Single replacements in a nanobody designed against a nucleotidyltransferase domain protein

The target is a polymerase beta nucleotidyltransferase domain-containing protein from Desulfuromonadia.

Target sequence: MPENSAQIDTIAAFLRRQATVRFAYLFGSRARGDAGRLSDIDIAVFLDPGLDLFTCRLQLMEQLAVTLHSDRFDLVVLNDAPTTLRYEVIRDGRVLKEDKPLRVDFETGVLRGYLDTAPLRKTQQAYLRQQLAGERNHG

Starting nanobody, numbered sequentially rather than by an antibody scheme: QLQLVESGGGLVQAGGSMRLSCAASGSIIGYAMGWHRQAPGKQRELVAAILNDTEVYDDSVKGRFTISRDNTKNTVYLQMNSLKVEDTAVYYCARDLPPPGDGEDYWGQGTQVTVSS

Modelled complex:
Amino acid sequence: MPENSAQIDTIAAFLRRQATVRFAYLFGSRARGDAGRLSDIDIAVFLDPGLDLFTCRLQLMEQLAVTLHSDRFDLVVLNDAPTTLRYEVIRDGRVLKEDKPLRVDFETGVLRGYLDTAPLRKTQQAYLRQQLAGERNHG
Amino acid sequence: QLQLVESGGGLVQAGGSMRLSCAASGSIIGYAMGWHRQAPGKQRELVAAILNDTEVYDDSVKGRFTISRDNTKNTVYLQMNSLKVEDTAVYYCARDLPPPGDGEDYWGQGTQVTVSS
């Protein structure tokens, strides 16, 4: 996987040059090691808290697309991501840019938040299963 | 079907130390693992959890308890130091740390820890 490793190294170098990015992860199928050659690259960033997150995301995506000569990636901002996405990132992610004190605080908060909301997610899953089972009888 | 087996509990004097172990029948890599406890007449509460290198602790045990894992042995540990009478409980190991009573829970049978004054 030399081509994929070179792309990831290029992404990491790009992110390290971005003063707005405090830390970052590769996540998703590429981080788990189950990606094919055609899989998109999933990148998660934690930005400086005082920034306009939407504008910063767009600027980073544009600059990264130029750097990679490709738009086959997705970039998510962890600062306002849902709990389940944050959990997936810390569970499966590989660190591309490090800020250890801030990253440790972030991951601790994510794990606690994920655990605290688990009862709600299970209730929602049970309702979805009930709803799907009821739909088979319509007609 | 994942099985979790706790061991290491028993009777200990206040101020003492004890280490609990939780052996899993399958891989624990990529899963949150944790310890819960239930004292008589109380609800089960989270004590500590670990995901990869990230550890969280209930405030009542911070600085006294340490969670750790050995992925090659599929085992999670809880090192308990400076034990107090209020730490007396049945301690349960869990994977993905679901709420108690979920039919898809992976919980151990529990191990009793009794702290005497």

All structures and effects on binding described here are computed, and none has been measured.

(1) The replacement I50T, in CDR2 of the nanobody, greatly reduces predicted binding. I50 makes only marginal contact with target L111, yet with threonine in its place the nanobody cannot be positioned confidently on the target. So slight a contact does not explain the loss, although the larger, nonpolar isoleucine may help to support the neighboring loop. The starting design remains the parent, the design on which the next variant is built and against which it is judged.

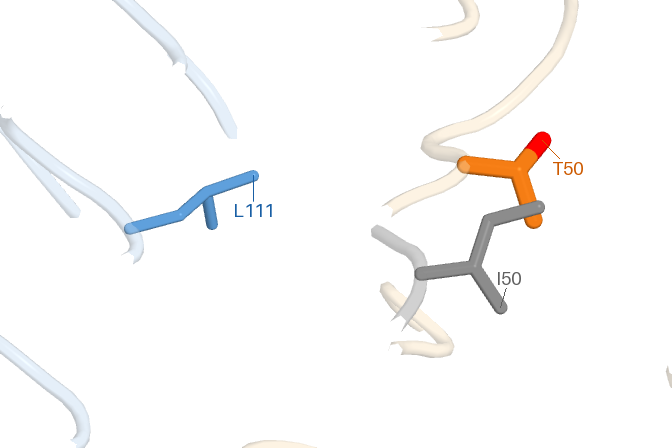
The nanobody replacement I50T beside target L111, with the old side chain in gray, the new one in orange and the target residue in blue. Here and below, any dashes link polar atoms that lie close in one sampled model; the description keeps to bonds found in a majority of the models.

(2) With A32L in CDR1, predicted binding is essentially unchanged. The alanine only grazes target Y87 and L111, whereas the longer leucine reaches target Y114 and L115 and packs against them. This added hydrophobic contact brings no evident net benefit, and A32 is kept.

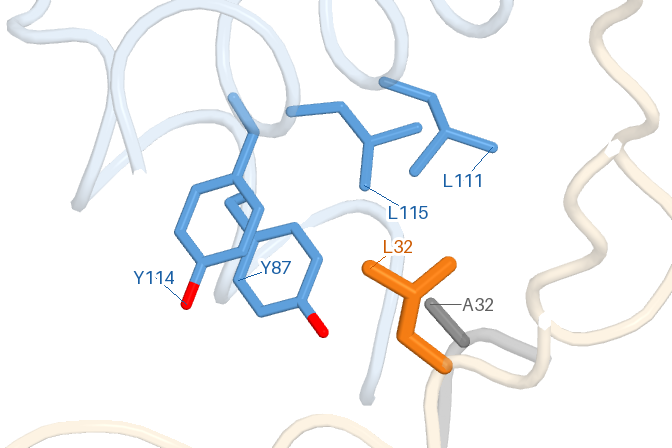
A32L, shown with target Y87, L111, Y114 and L115.

(3) The CDR2 variant L51Q is predicted to bind far worse than the parent. L51 nestles against target Y87, I90, R91 and L111, while the glutamine variant yields no reliable model of the complex. A likely reason is that leucine fits this largely nonpolar patch closely, and a polar amide of different shape cannot stand in for it. The leucine stays.

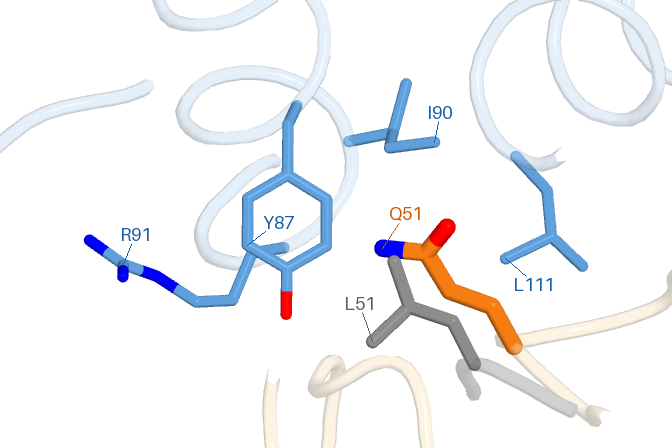
L51Q among target residues Y87, I90, R91 and L111.

(4) Computed binding goes up with L97P in CDR3. The leucine has only a glancing contact with target A118. In the variant, the backbone of P97 forms a hydrogen bond with target Y114, and nanobody P99 gains packing against target Y87. Because proline restricts the backbone, it may hold the loop in a shape that presents both groups to the target. This variant becomes the parent.

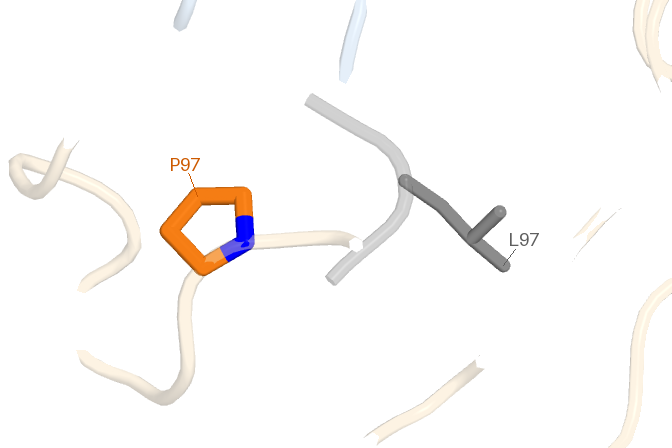
L97P, with the old nanobody superimposed on the new pose and no target residue near enough to be drawn.

(5) The modelled interface deteriorates when P99L is introduced into CDR3. In the parent, P99 rests against target T84, Y87 and Y114, whereas leucine contacts target E88 and R91 instead. Proline rings often pack well against aromatic side chains, and trading the tyrosines for charged neighbors appears to be a poor exchange. The replacement is not carried forward.

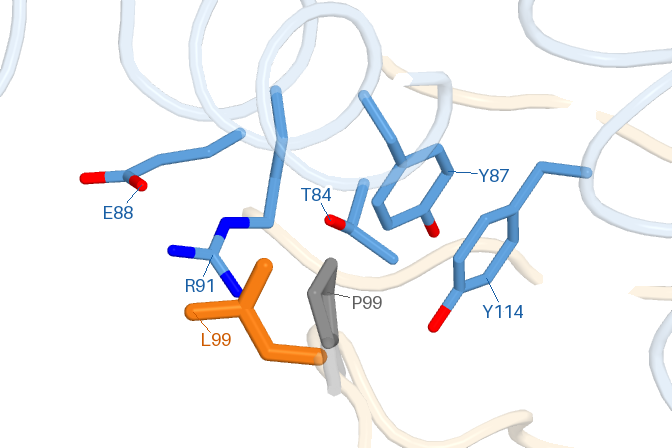
P99L, shown with target T84, Y87, E88, R91 and Y114.

(6) L51Y, in CDR2, is expected to reduce affinity sharply. The packing of L51 against target Y87, I90, R91 and L111 gives way to a complex whose arrangement is uncertain. Tyrosine offers ample nonpolar surface, but it is bulkier and flatter than leucine and carries a hydroxyl group. Together with L51Q, this suggests that the site selects for size and shape as well as hydrophobicity. L51 is again retained.

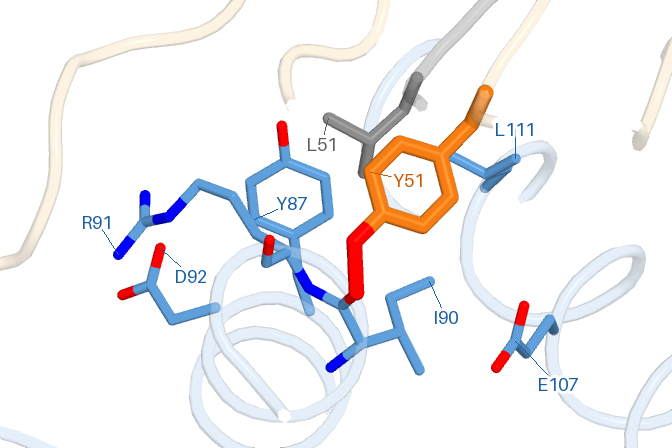
L51Y among target residues Y87, I90, R91, D92, E107 and L111.

(7) Y57D, at the end of CDR2, leaves computed binding about where it was. In the current parent, Y57 only brushes target R112. D57 forms a backbone hydrogen bond to that arginine, and nanobody D102 gains contact with target Q125. Tyrosine makes the same backbone bond in the starting design, so the interaction does not seem to require a particular side chain. The parent keeps Y57.

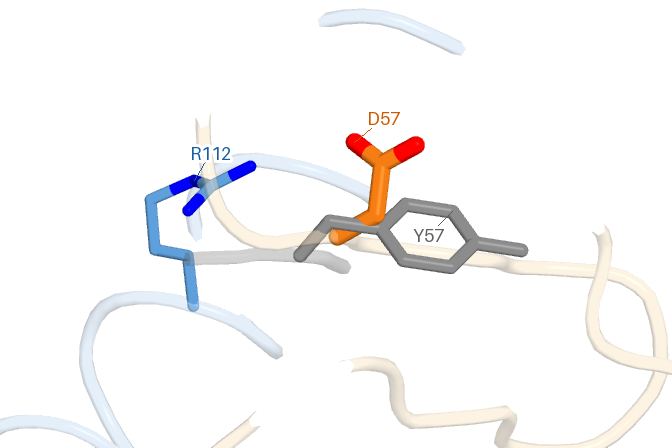
Y57D beside target R112.

(8) Predicted binding is reduced by P99S in CDR3. The serine forms a hydrogen bond with target R91 but gives up the packing of proline against target T84, Y87 and Y114. Since a small polar residue and a larger nonpolar one both fall short here, the fit of the proline ring, its restraint of the backbone, or both probably matter. P99 is kept.

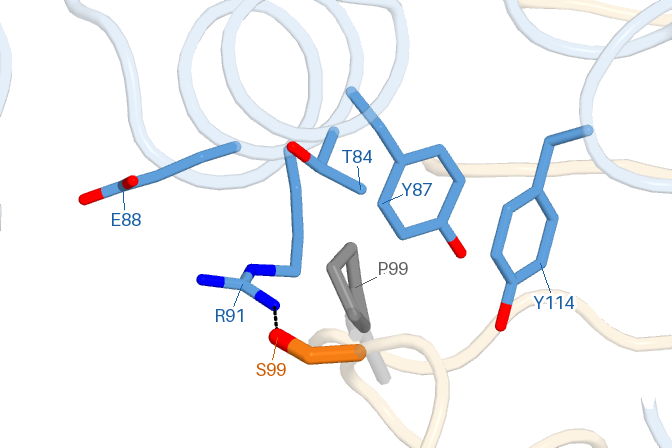
P99S, shown with target T84, Y87, E88, R91 and Y114.

(9) The modelled interface improves with P100D, at the adjacent CDR3 position. P100 lies at the edge of contact with target T84, Y114 and R121, whereas the aspartate forms a salt bridge with target R91. The gain plausibly comes from turning a loosely engaged position into a charge partner for an arginine that CDR2 also contacts. The parent now carries L97P+P100D.

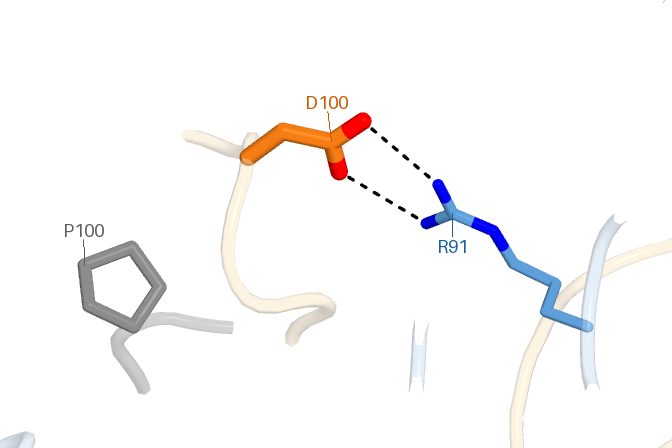
P100D beside target R91, with the old nanobody superimposed on the new pose.

(10) The CDR3 variant D102Q is predicted to bind worse. The backbone of D102 is hydrogen bonded to target R129, which the glutamine scarcely reaches. Elsewhere, nanobody D96 loses its packing against target L115 and nanobody D100 loses its salt bridge with target R91, although nanobody T54 gains contact with target T108. These scattered changes suggest that the aspartate helps to position CDR3 as a whole. The replacement is dropped.

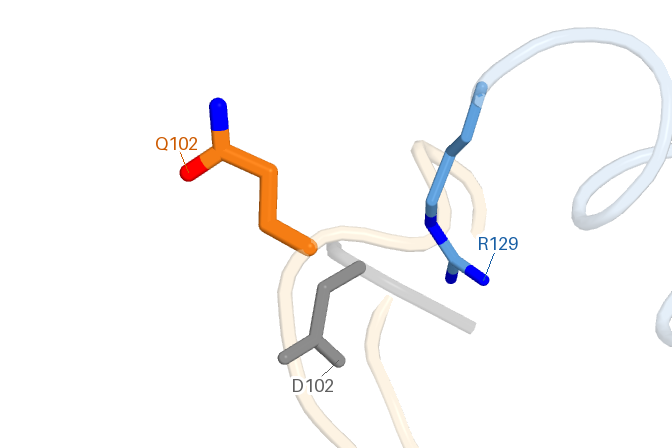
D102Q beside target R129.

(11) E55T in CDR2 makes no appreciable difference to predicted binding. Glutamate and threonine alike have only slight contact with target T108. Shortening the side chain and removing its charge thus seem to matter little at this peripheral position, and the parent stays as it is.

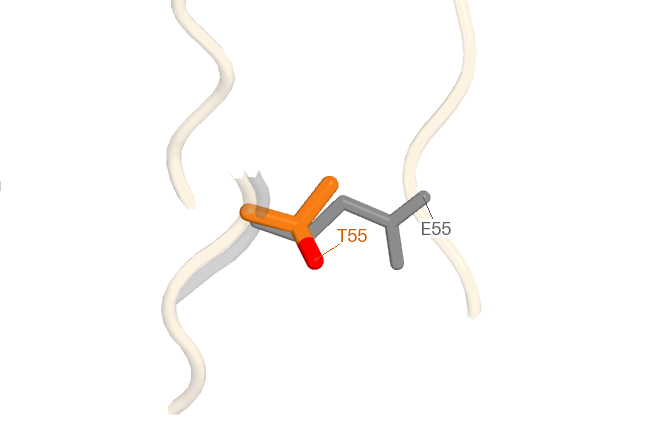
E55T, with no target residue near enough to be drawn.

(12) Computed binding holds roughly level with D53E, also in CDR2. Neither residue makes a persistent contact with the target. The replacement preserves the negative charge and adds one methylene group, a change that is apparently tolerated where the side chain has no partner. It is not adopted.

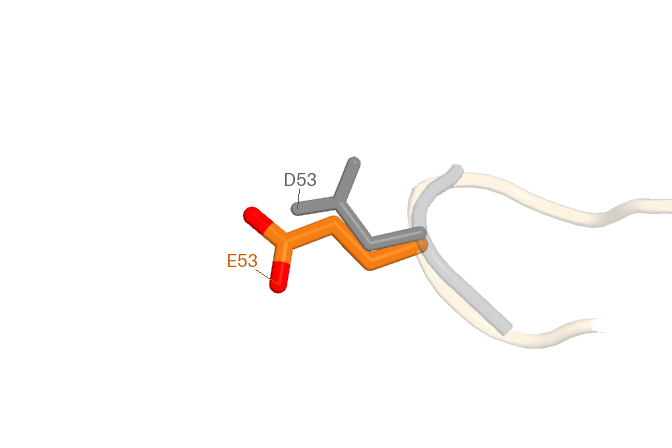
D53E, with no target residue close enough to appear.

(13) With D100N in CDR3, computed binding goes down. The salt bridge to target R91 disappears, the asparagine finds no stable partner on the target, and nanobody P99 loses its packing against target T84. Asparagine is close to aspartate in size and shape but is neutral, so the comparison points to the negative charge as the useful feature. D100 is retained.

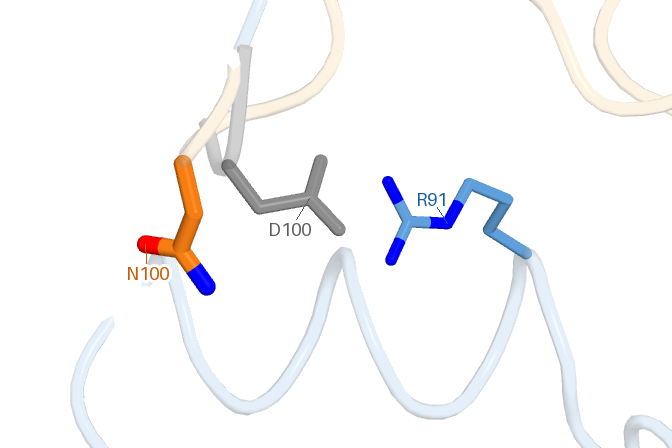
D100N beside target R91.

(14) The CDR2 replacement T54V is expected to reduce affinity. T54 forms a hydrogen bond with target E107 and packs against target E107 and L111. Valine, which has a methyl group in place of the hydroxyl, lies against target E107 and T108 without that bond. Nanobody G30 gains a backbone hydrogen bond to target R91, and nanobody P99 now touches the same arginine, but nanobody D53 comes close to the like charge of target E107. CDR3 also loses the backbone bond from P97 to target Y114, the packing of P99 against target T84 and the salt bridge from D100 to target R91. The hydroxyl may therefore help to align the wider interface, and T54 stays.

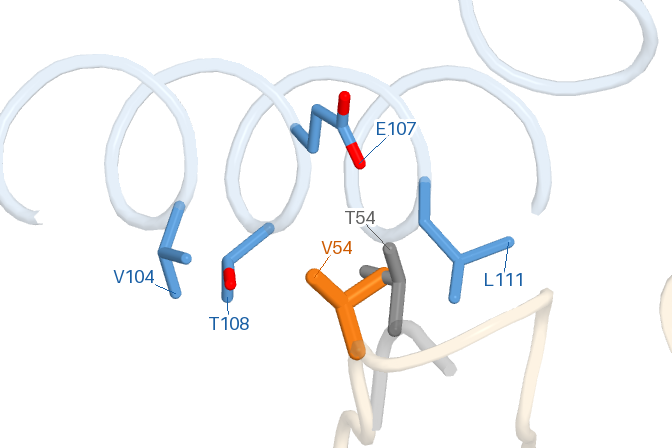
T54V among target residues V104, E107, T108 and L111.

(15) Predicted binding is improved by D96I in CDR3. Both aspartate and isoleucine pack against target L115, and in the variant nanobody P98 also settles against target Y87. A branched hydrocarbon is probably a better neighbor for leucine than a carboxylate, which is costly to shield from water. The replacement is carried forward into the parent.

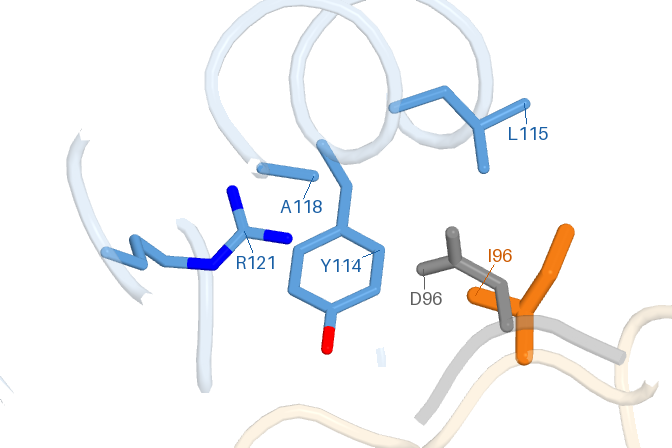
D96I, shown with target Y114, L115, A118 and R121.

(16) The modelled interface deteriorates severely with N52E in CDR2. N52 forms hydrogen bonds with the backbone of target I90 and R91, whereas no dependable binding geometry emerges for the glutamate variant. The asparagine amide can donate hydrogen bonds to backbone carbonyl groups. Glutamate is longer, negatively charged and unable to donate them, which may account for the loss. The parent keeps N52.

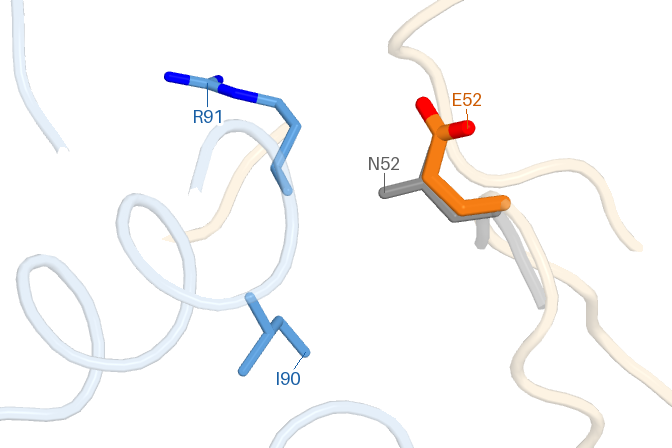
N52E beside target I90 and R91, with the variant superimposed on the pose of the earlier design.

The best design of the series is variant 15, which carries D96I+L97P+P100D. It is predicted to bind far better than the starting nanobody, and its interface is modelled with confidence.

Final nanobody sequence: QLQLVESGGGLVQAGGSMRLSCAASGSIIGYAMGWHRQAPGKQRELVAAILNDTEVYDDSVKGRFTISRDNTKNTVYLQMNSLKVEDTAVYYCARIPPPDGDGEDYWGQGTQVTVSS

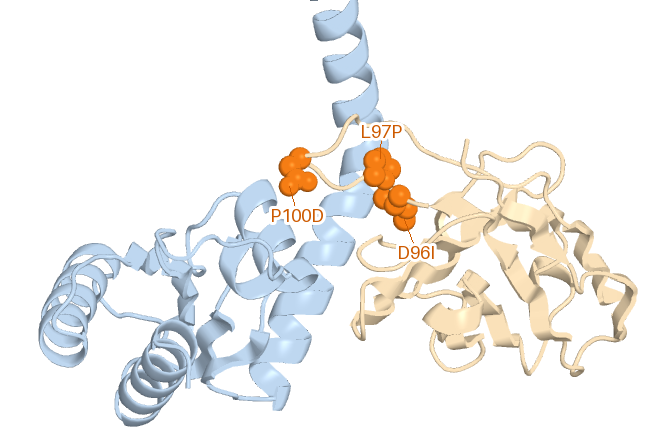
The whole final complex, with the target in pale blue, the nanobody in pale orange and the side chains that differ from the start as orange spheres.

Against this target, the predictions favor a binder that engages a helical surface through both CDR2 and CDR3. In CDR2, they favor leucine at position 51 for the patch formed by target Y87, I90, R91 and L111, asparagine at 52 for hydrogen bonds to the target backbone, and the threonine hydroxyl at 54 for target E107. In the final model, nanobody V56 adds packing against target T108, L111 and R112, and the backbone of nanobody Y57 bonds to target R112.

In CDR3, the preferred residues are a hydrophobic isoleucine at 96 beside target L115, a proline at 97 whose backbone bonds to target Y114, a proline at 99 against target T84, Y87 and Y114, and a negative charge at 100 opposite target R91. Aspartate is also preferred to glutamine at 102. Nanobody P98 rests on target Y87, nanobody D105 forms a salt bridge with target K122, and framework residue L46 packs against target L115, although no variant tests these positions or V56.

The changes to avoid, according to the predictions, are above all a polar or bulky aromatic residue at nanobody position 51, glutamate at 52 and threonine in place of I50, despite its slight direct contact. Removing the hydroxyl at 54, the proline at 99 or the aspartate at 100 or 102 carries a smaller but clear computed cost. The replacements examined at 32, 53, 55 and 57 leave predicted binding about the same, even where they add contacts.